# Editing a minibinder against a bacterial peroxiredoxin

The target is a bacterial thioredoxin-dependent peroxiredoxin.

Target sequence: MVLAVGTPAPGFNTTDTQGNQVSLADFAGKTVVLYFYPKDDTPGCTKEACGFRDAYADYQSKDVVVLGVSMDDQASHQKFTEKYNLPFPLLVDSSGVITRAYDVDGGGYAKRVTYVIDGEGKIAKVYQNINTETHARDILADLGL

Starting binder: SHHIKREIAILQRMRIAILRMLKRLRKLEKKRGSSKKLRKAIPQLQNMAWYLWIKIIRLRRKAKKHKKHHHKHQ

All structures and binding effects described here are computed, not measured.

## Round 1: R26→Q, P43→D and W50→M

In the binder's first helix, R26 rests on the target's A57 and hydrogen-bonds to its Q60. In the second, P43 lies against target N85 and P87, while W50 hydrogen-bonds to target D16 and nestles among F27, V65, L67 and P89.

With these substitutions in place, predicted engagement of the target is far worse, and no reliable pose emerges. Removing a large ring from a hydrophobic patch is a plausible cause, but any of the three changes could contribute. The starting binder remains the working design.

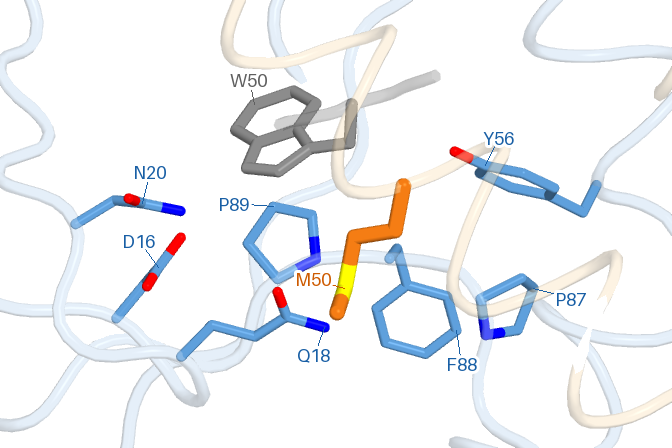
W50→M near target D16, Y56 and P89, with the old side chain gray, the new one orange and target residues blue. Throughout, dashed lines are the polar contacts of just the one model drawn; a bond that most other predictions lack is treated as absent in the text.

## Round 2: N47→Q

The binder's N47, in the second helix, touches target P87 and makes backbone hydrogen bonds with the target's Q18 and L86.

Due to N47→Q, the predicted interaction is reinforced, and this becomes the working design. Glutamine keeps the L86 and P87 contacts but gives up Q18. Elsewhere, binder R15 gains a salt bridge to target D63, binder Q46 a backbone hydrogen bond with Q60, and binder Y51 a hydrogen bond to D16. The binder's R26–Q60, P43–P87 and W50–D16 contacts with the target disappear. The longer amide may let the whole interface settle more favorably.

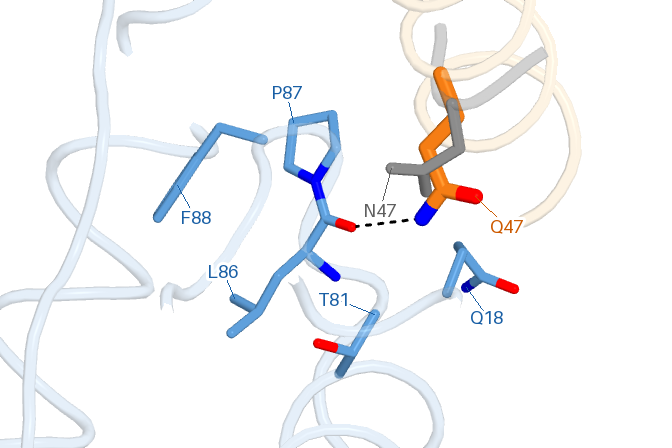
N47→Q beside target Q18, L86 and P87.

## Round 3: A63→L

The binder's A63 lies late in the second helix and has no lasting contact with the target.

Computed for A63→L: essentially unaltered binding. Leucine finds no partner either, which probably explains the indifference. Alanine stays.

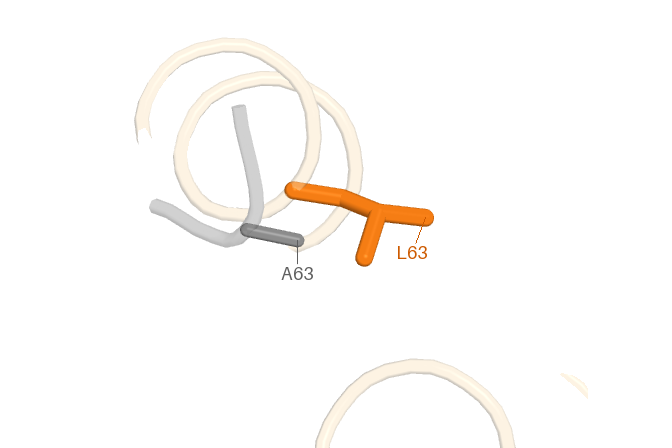
A63→L, with no target residue near enough to show.

## Round 4: R15→A

R15 reaches from the binder's first helix to form a salt bridge with D63 in a target loop.

In the R15→A variant, predicted recognition is far poorer, and the binder cannot be placed with confidence. Alanine has neither charge nor reach, suggesting that this bridge helps anchor the complex. Arginine is kept.

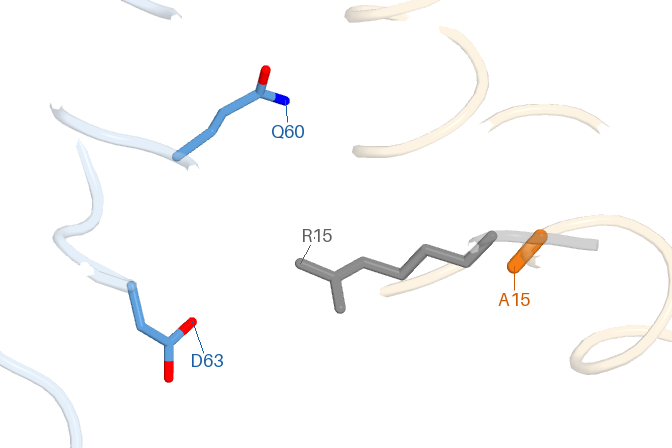
R15→A near target Q60 and D63.

## Round 5: W50→N

The binder's W50 covers the target's hydrophobic F27, V65, L67 and P89.

Assuming the binder acquires W50→N, the complex is expected to be far less stable, with no dependable pose. A small, polar amide is probably a poor cover for this greasy surface. The working design keeps its tryptophan.

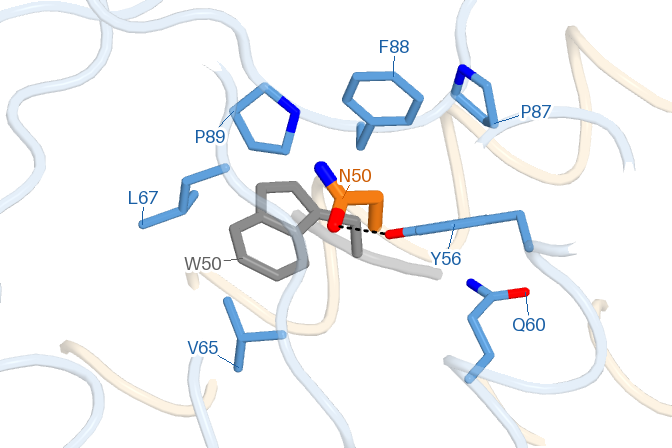
W50→N among target Y56, V65, L67 and P89.

## Round 6: R15→K

This substitution keeps the positive charge at binder R15, the salt-bridge partner of target D63.

With R15→K in place, the modelled binder engages the target worse than the working design does. Lysine makes no persistent contact. Given the alanine result too, D63 seems to need arginine's longer reach and broad guanidinium group as well as its charge. R15 stays.

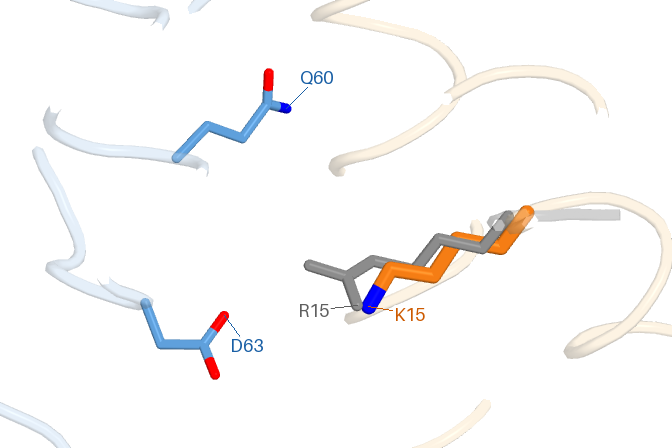
R15→K near target Q60 and D63.

## Round 7: P43→I

The binder's P43, early in the second helix, now touches only N85 in a target loop.

Due to P43→I, the predicted interaction is undermined. Isoleucine keeps N85 and adds target R53 and P87, so the contacts alone do not explain the loss. Its bulk may fit awkwardly here, and proline is retained.

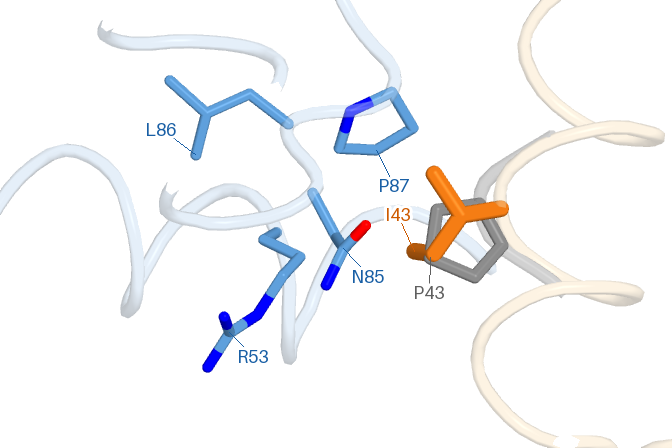
P43→I beside target R53, N85 and P87.

## Round 8: L19→G, P43→E and Q46→P

Binder L19, in the first helix, leans on target Q60, and binder P43 on N85. Binder Q46 sits against the target's Y56, Q60 and P87 and makes a backbone hydrogen bond with Q60.

Computed for this trio: much weaker binding, in a different pose. The binder's G19 only grazes target A57 and Q60, its E43 hardly reaches N85, and its P46 lies on N85 and P87. Glycine and proline can both destabilize helices, and the Q60 hydrogen bond is gone, but the causes cannot be separated. None of the three is kept.

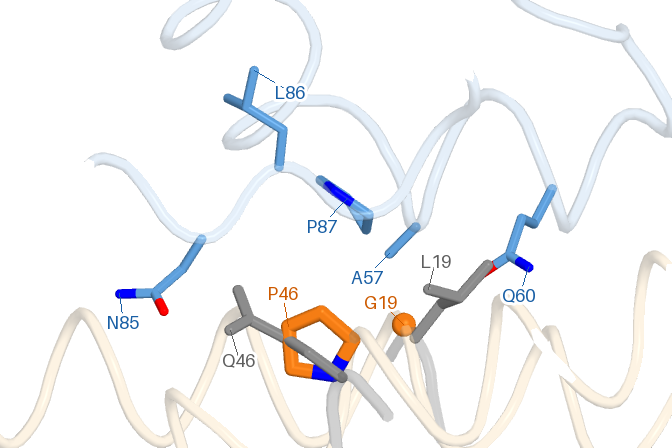
Q46→P and L19→G near target A57, Q60, N85 and P87, with the old binder laid onto the new pose.

## Round 9: W50→Y

The change here exchanges one aromatic side chain for another at binder W50, which touches target F27, V65, L67 and P89.

In the W50→Y variant, predicted recognition is better, making it the working design. Tyrosine contacts only F27 and P89, while binder P43 regains target P87. A smaller ring may seat the helix more comfortably while still supplying the aromatic surface that asparagine lacks.

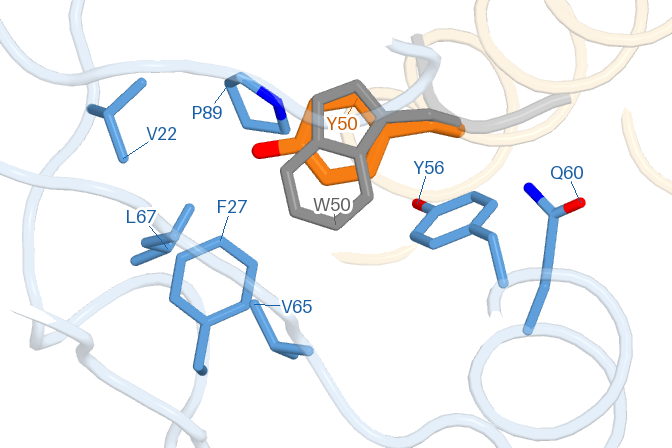
W50→Y among target F27, V65, L67 and P89.

## Round 10: A49→R, Y50→S and I57→V

All three positions are in the binder's second helix. A49 brushes target Q60, Y50 rests on F27 and P89, and I57 just reaches D26.

Assuming the binder acquires all three, the complex is predicted to be much less stable, and no convincing arrangement is found. Losing the ring at binder position 50 is the likeliest reason, as it echoes the asparagine result, though the other changes may add to the damage. The set is dropped.

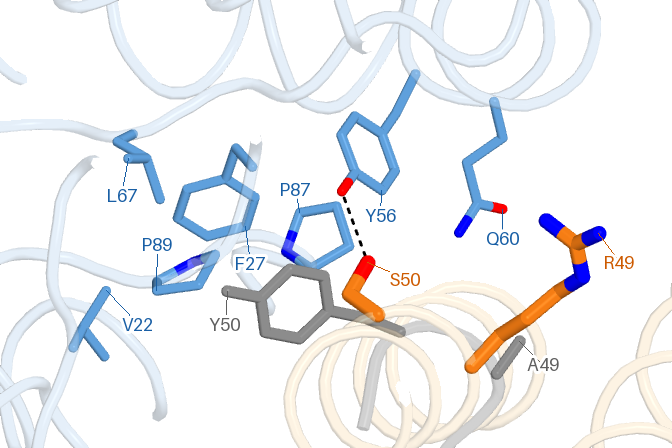
Y50→S and A49→R near target F27, Q60 and P89.

## Round 11: P43→V

The binder's P43 sits against the target's N85 and P87.

With P43→V in place, the target is predicted to be engaged about as well as before. Valine touches the same residues and, unlike isoleucine, does not extend to target R53. A compact side chain seems to suit this spot. The working design is unchanged.

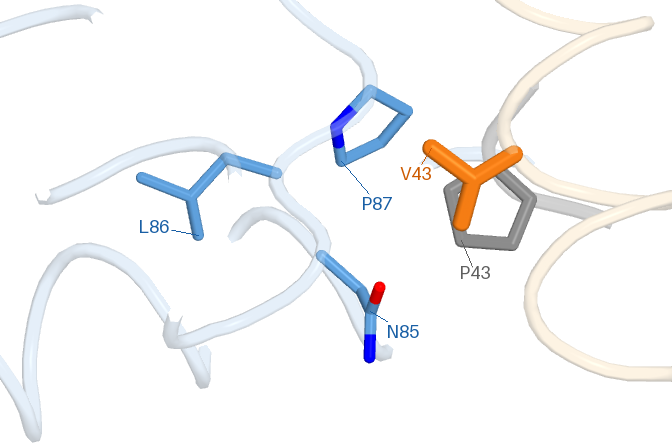
P43→V beside target N85, L86 and P87.

## Round 12: I57→G

The binder's I57 makes only glancing contact with D26 on a target helix.

Under I57→G, the predicted interaction is essentially undisturbed. Glycine has no regular partner, and binder R61 loses its hydrogen bond to the backbone of target A25. Neither contact appears essential, but isoleucine stays.

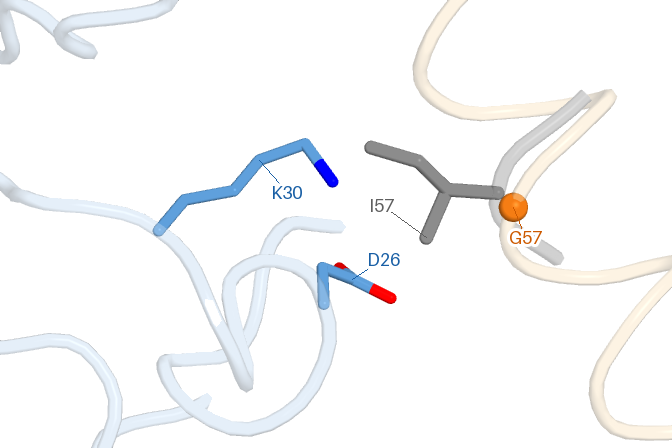
I57→G near target D26 and K30.

## Round 13: L19→K

In the working design, binder L19 only skims target Q60.

Computed for L19→K: much weaker binding. Lysine skims Q60 too, so the contacts offer no explanation for so large a drop. Leucine is kept.

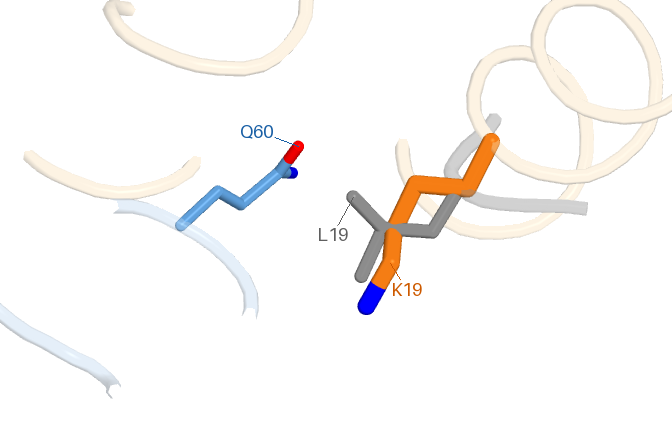
L19→K near target Q60.

## Round 14: L19→K, R26→L and P43→V

Binder L19 lightly touches target Q60, binder R26 rests on A57, and binder P43 lies against N85 and P87.

In this triple variant, predicted recognition is better, and all three substitutions enter the working design. The binder's K19 now brushes target D63, its L26 only grazes A57, and its V43 keeps proline's partners.

These modest shifts do not explain the gain. Alone, L19→K is strongly unfavorable and P43→V is neutral, while R26→L has no separate test. Removing the arginine might make another positive charge on the same helix easier to tolerate, but the credit belongs to the combination.

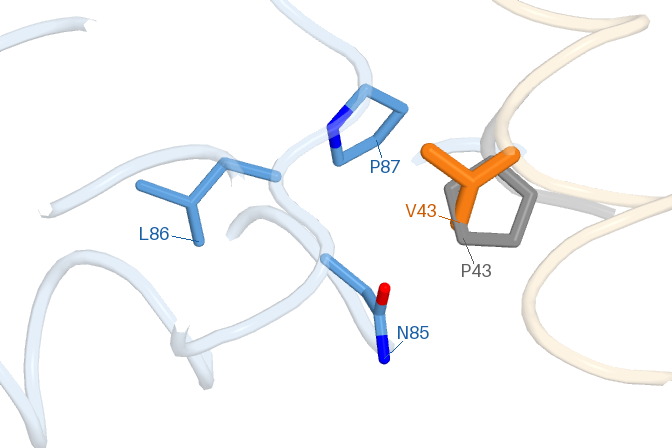
P43→V, one of this round's substitutions, beside target N85, L86 and P87.

## Round 15: H2→E

H2, at the start of the binder's first helix, has no sustained contact with the target.

Assuming the binder acquires H2→E, the complex is expected to be about as stable as before. Glutamate also stays clear of the target, so its charge probably matters little, although binder Y51 picks up packing against target D16. Histidine remains.

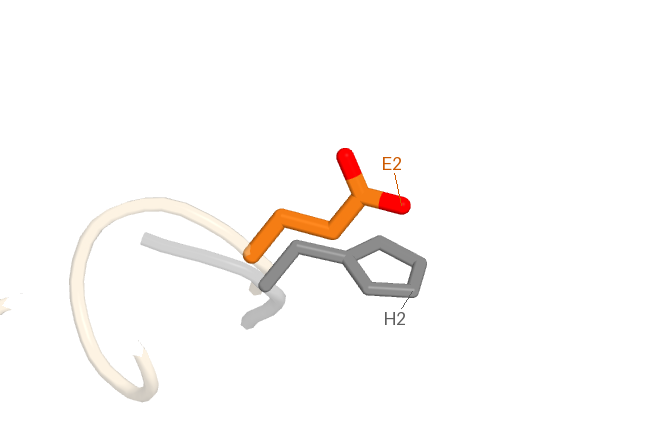
H2→E, with no target residue within drawing range.

## Round 16: R58→K

From the binder's second helix, R58 forms a salt bridge with target D26 and a hydrogen bond to the backbone of Q21, on a target strand.

With R58→K in place, predicted engagement is worse. Lysine preserves both interactions, while binder I57 settles against target D26 and binder W53 loses contact with D63. The contacts give no clear cause, though arginine's broad, flat head may span the two partners with better geometry. R58 is retained.

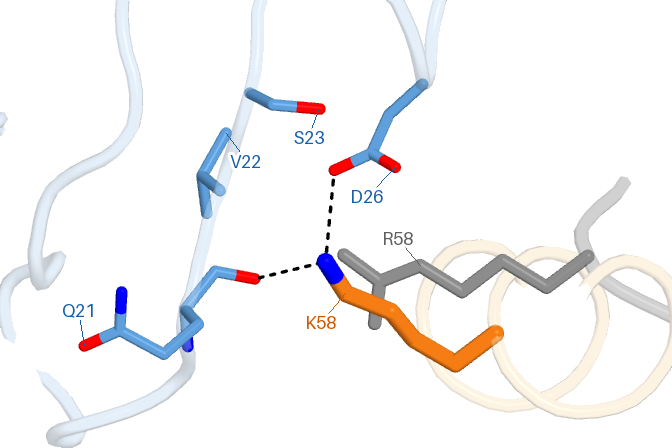
R58→K near target Q21, V22 and D26.

## Round 17: W53→L

The binder's W53, in the second helix, lies across target K30, D63 and V65.

Following W53→L, the predicted interaction is largely undisturbed. Leucine makes only faint contact with K30 and V65, but binder Y50 gains packing on target L67, binder I54 gains it on D26, and binder Y51 hydrogen-bonds to N20. These adjustments may offset the lost ring. The working design keeps tryptophan.

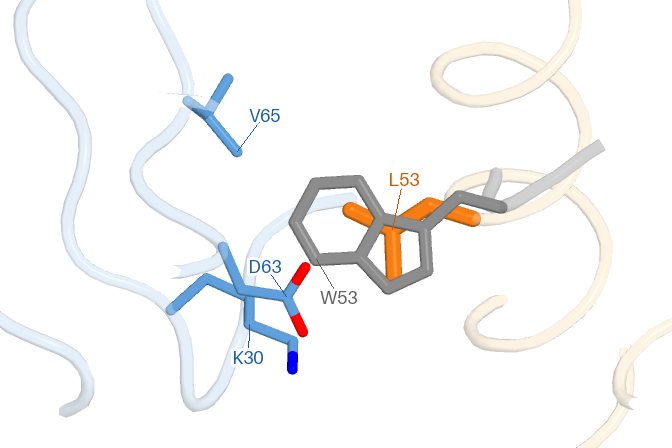
W53→L beside target K30, D63 and V65.

## Round 18: K40→W

K40, early in the binder's second helix, forms a salt bridge with E82 on a target helix.

Computed for K40→W: practically unaltered binding. The bridge disappears, and tryptophan merely brushes target N85. This charge pair seems to contribute little, perhaps because it lies at the edge of the interface. Lysine stays.

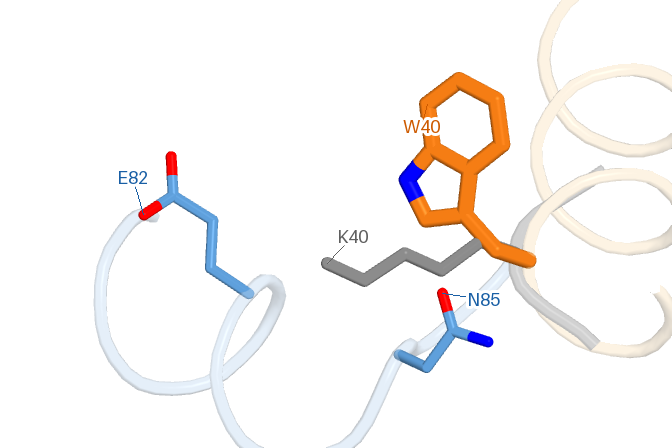
K40→W near target E82 and N85.

## Round 19: R61→K

The binder's R61, further along the second helix, hydrogen-bonds to the backbone of target A25.

In the R61→K variant, predicted recognition is intact. Lysine makes the same bond, and the glycine variant at binder position 57 already suggests that this bond is dispensable. The substitution is not carried forward.

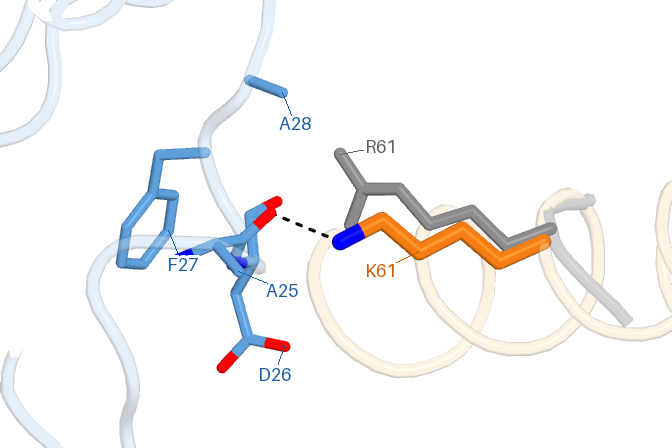
R61→K near target A25 and D26.

## The resulting design

The best design overall comes from round 14 and carries L19→K, R26→L, P43→V, N47→Q and W50→Y. It is predicted to bind far better than the starting binder, with a confidently modelled interface.

Final binder: SHHIKREIAILQRMRIAIKRMLKRLLKLEKKRGSSKKLRKAIVQLQQMAYYLWIKIIRLRRKAKKHKKHHHKHQ

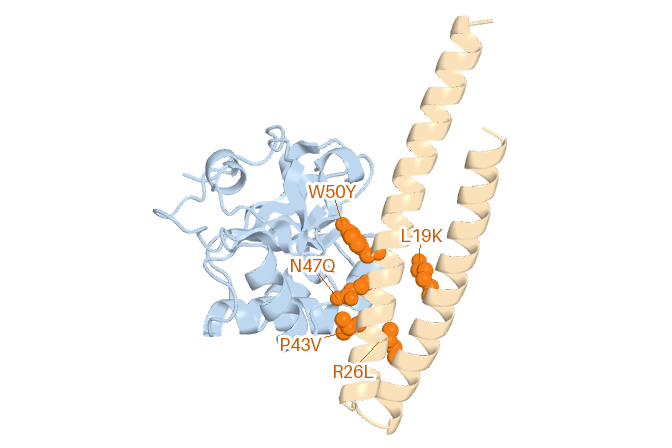
The final complex, with the target pale blue, the binder pale orange and the side chains that differ from the start as orange spheres.

## What this target wants from a binder

The predictions favor an aromatic ring at binder position 50, against the target's F27 and P89. Tyrosine does better than tryptophan, and every variant with a non-aromatic residue there fares far worse, although only asparagine is tested alone.

They also favor arginine at binder position 15, facing target D63, and at 58, facing target D26 and the Q21 backbone. Lysine falls short at both. At binder position 47, glutamine is preferred over asparagine for meeting the target's L86 backbone and P87. Position 43 suits a compact proline or valine beside target N85 and P87.

In the final model, binder Q46 lies against target Y56, Q60 and P87, binder Y51 hydrogen-bonds to D16, and binder I54 rests on F27. None is changed on its own, so their individual importance is unknown. Binder positions 2, 40, 53, 57, 61 and 63 each tolerate the single substitution tried.

The predictions argue against losing the ring at 50, replacing either key arginine, putting isoleucine at 43, or introducing lysine at 19 by itself. Acidic residues at 43 and proline at 46 also warrant caution, though they appear only in combinations. Throughout, additional contacts are no guarantee of tighter predicted binding, and a substitution's effect can depend on the changes that accompany it.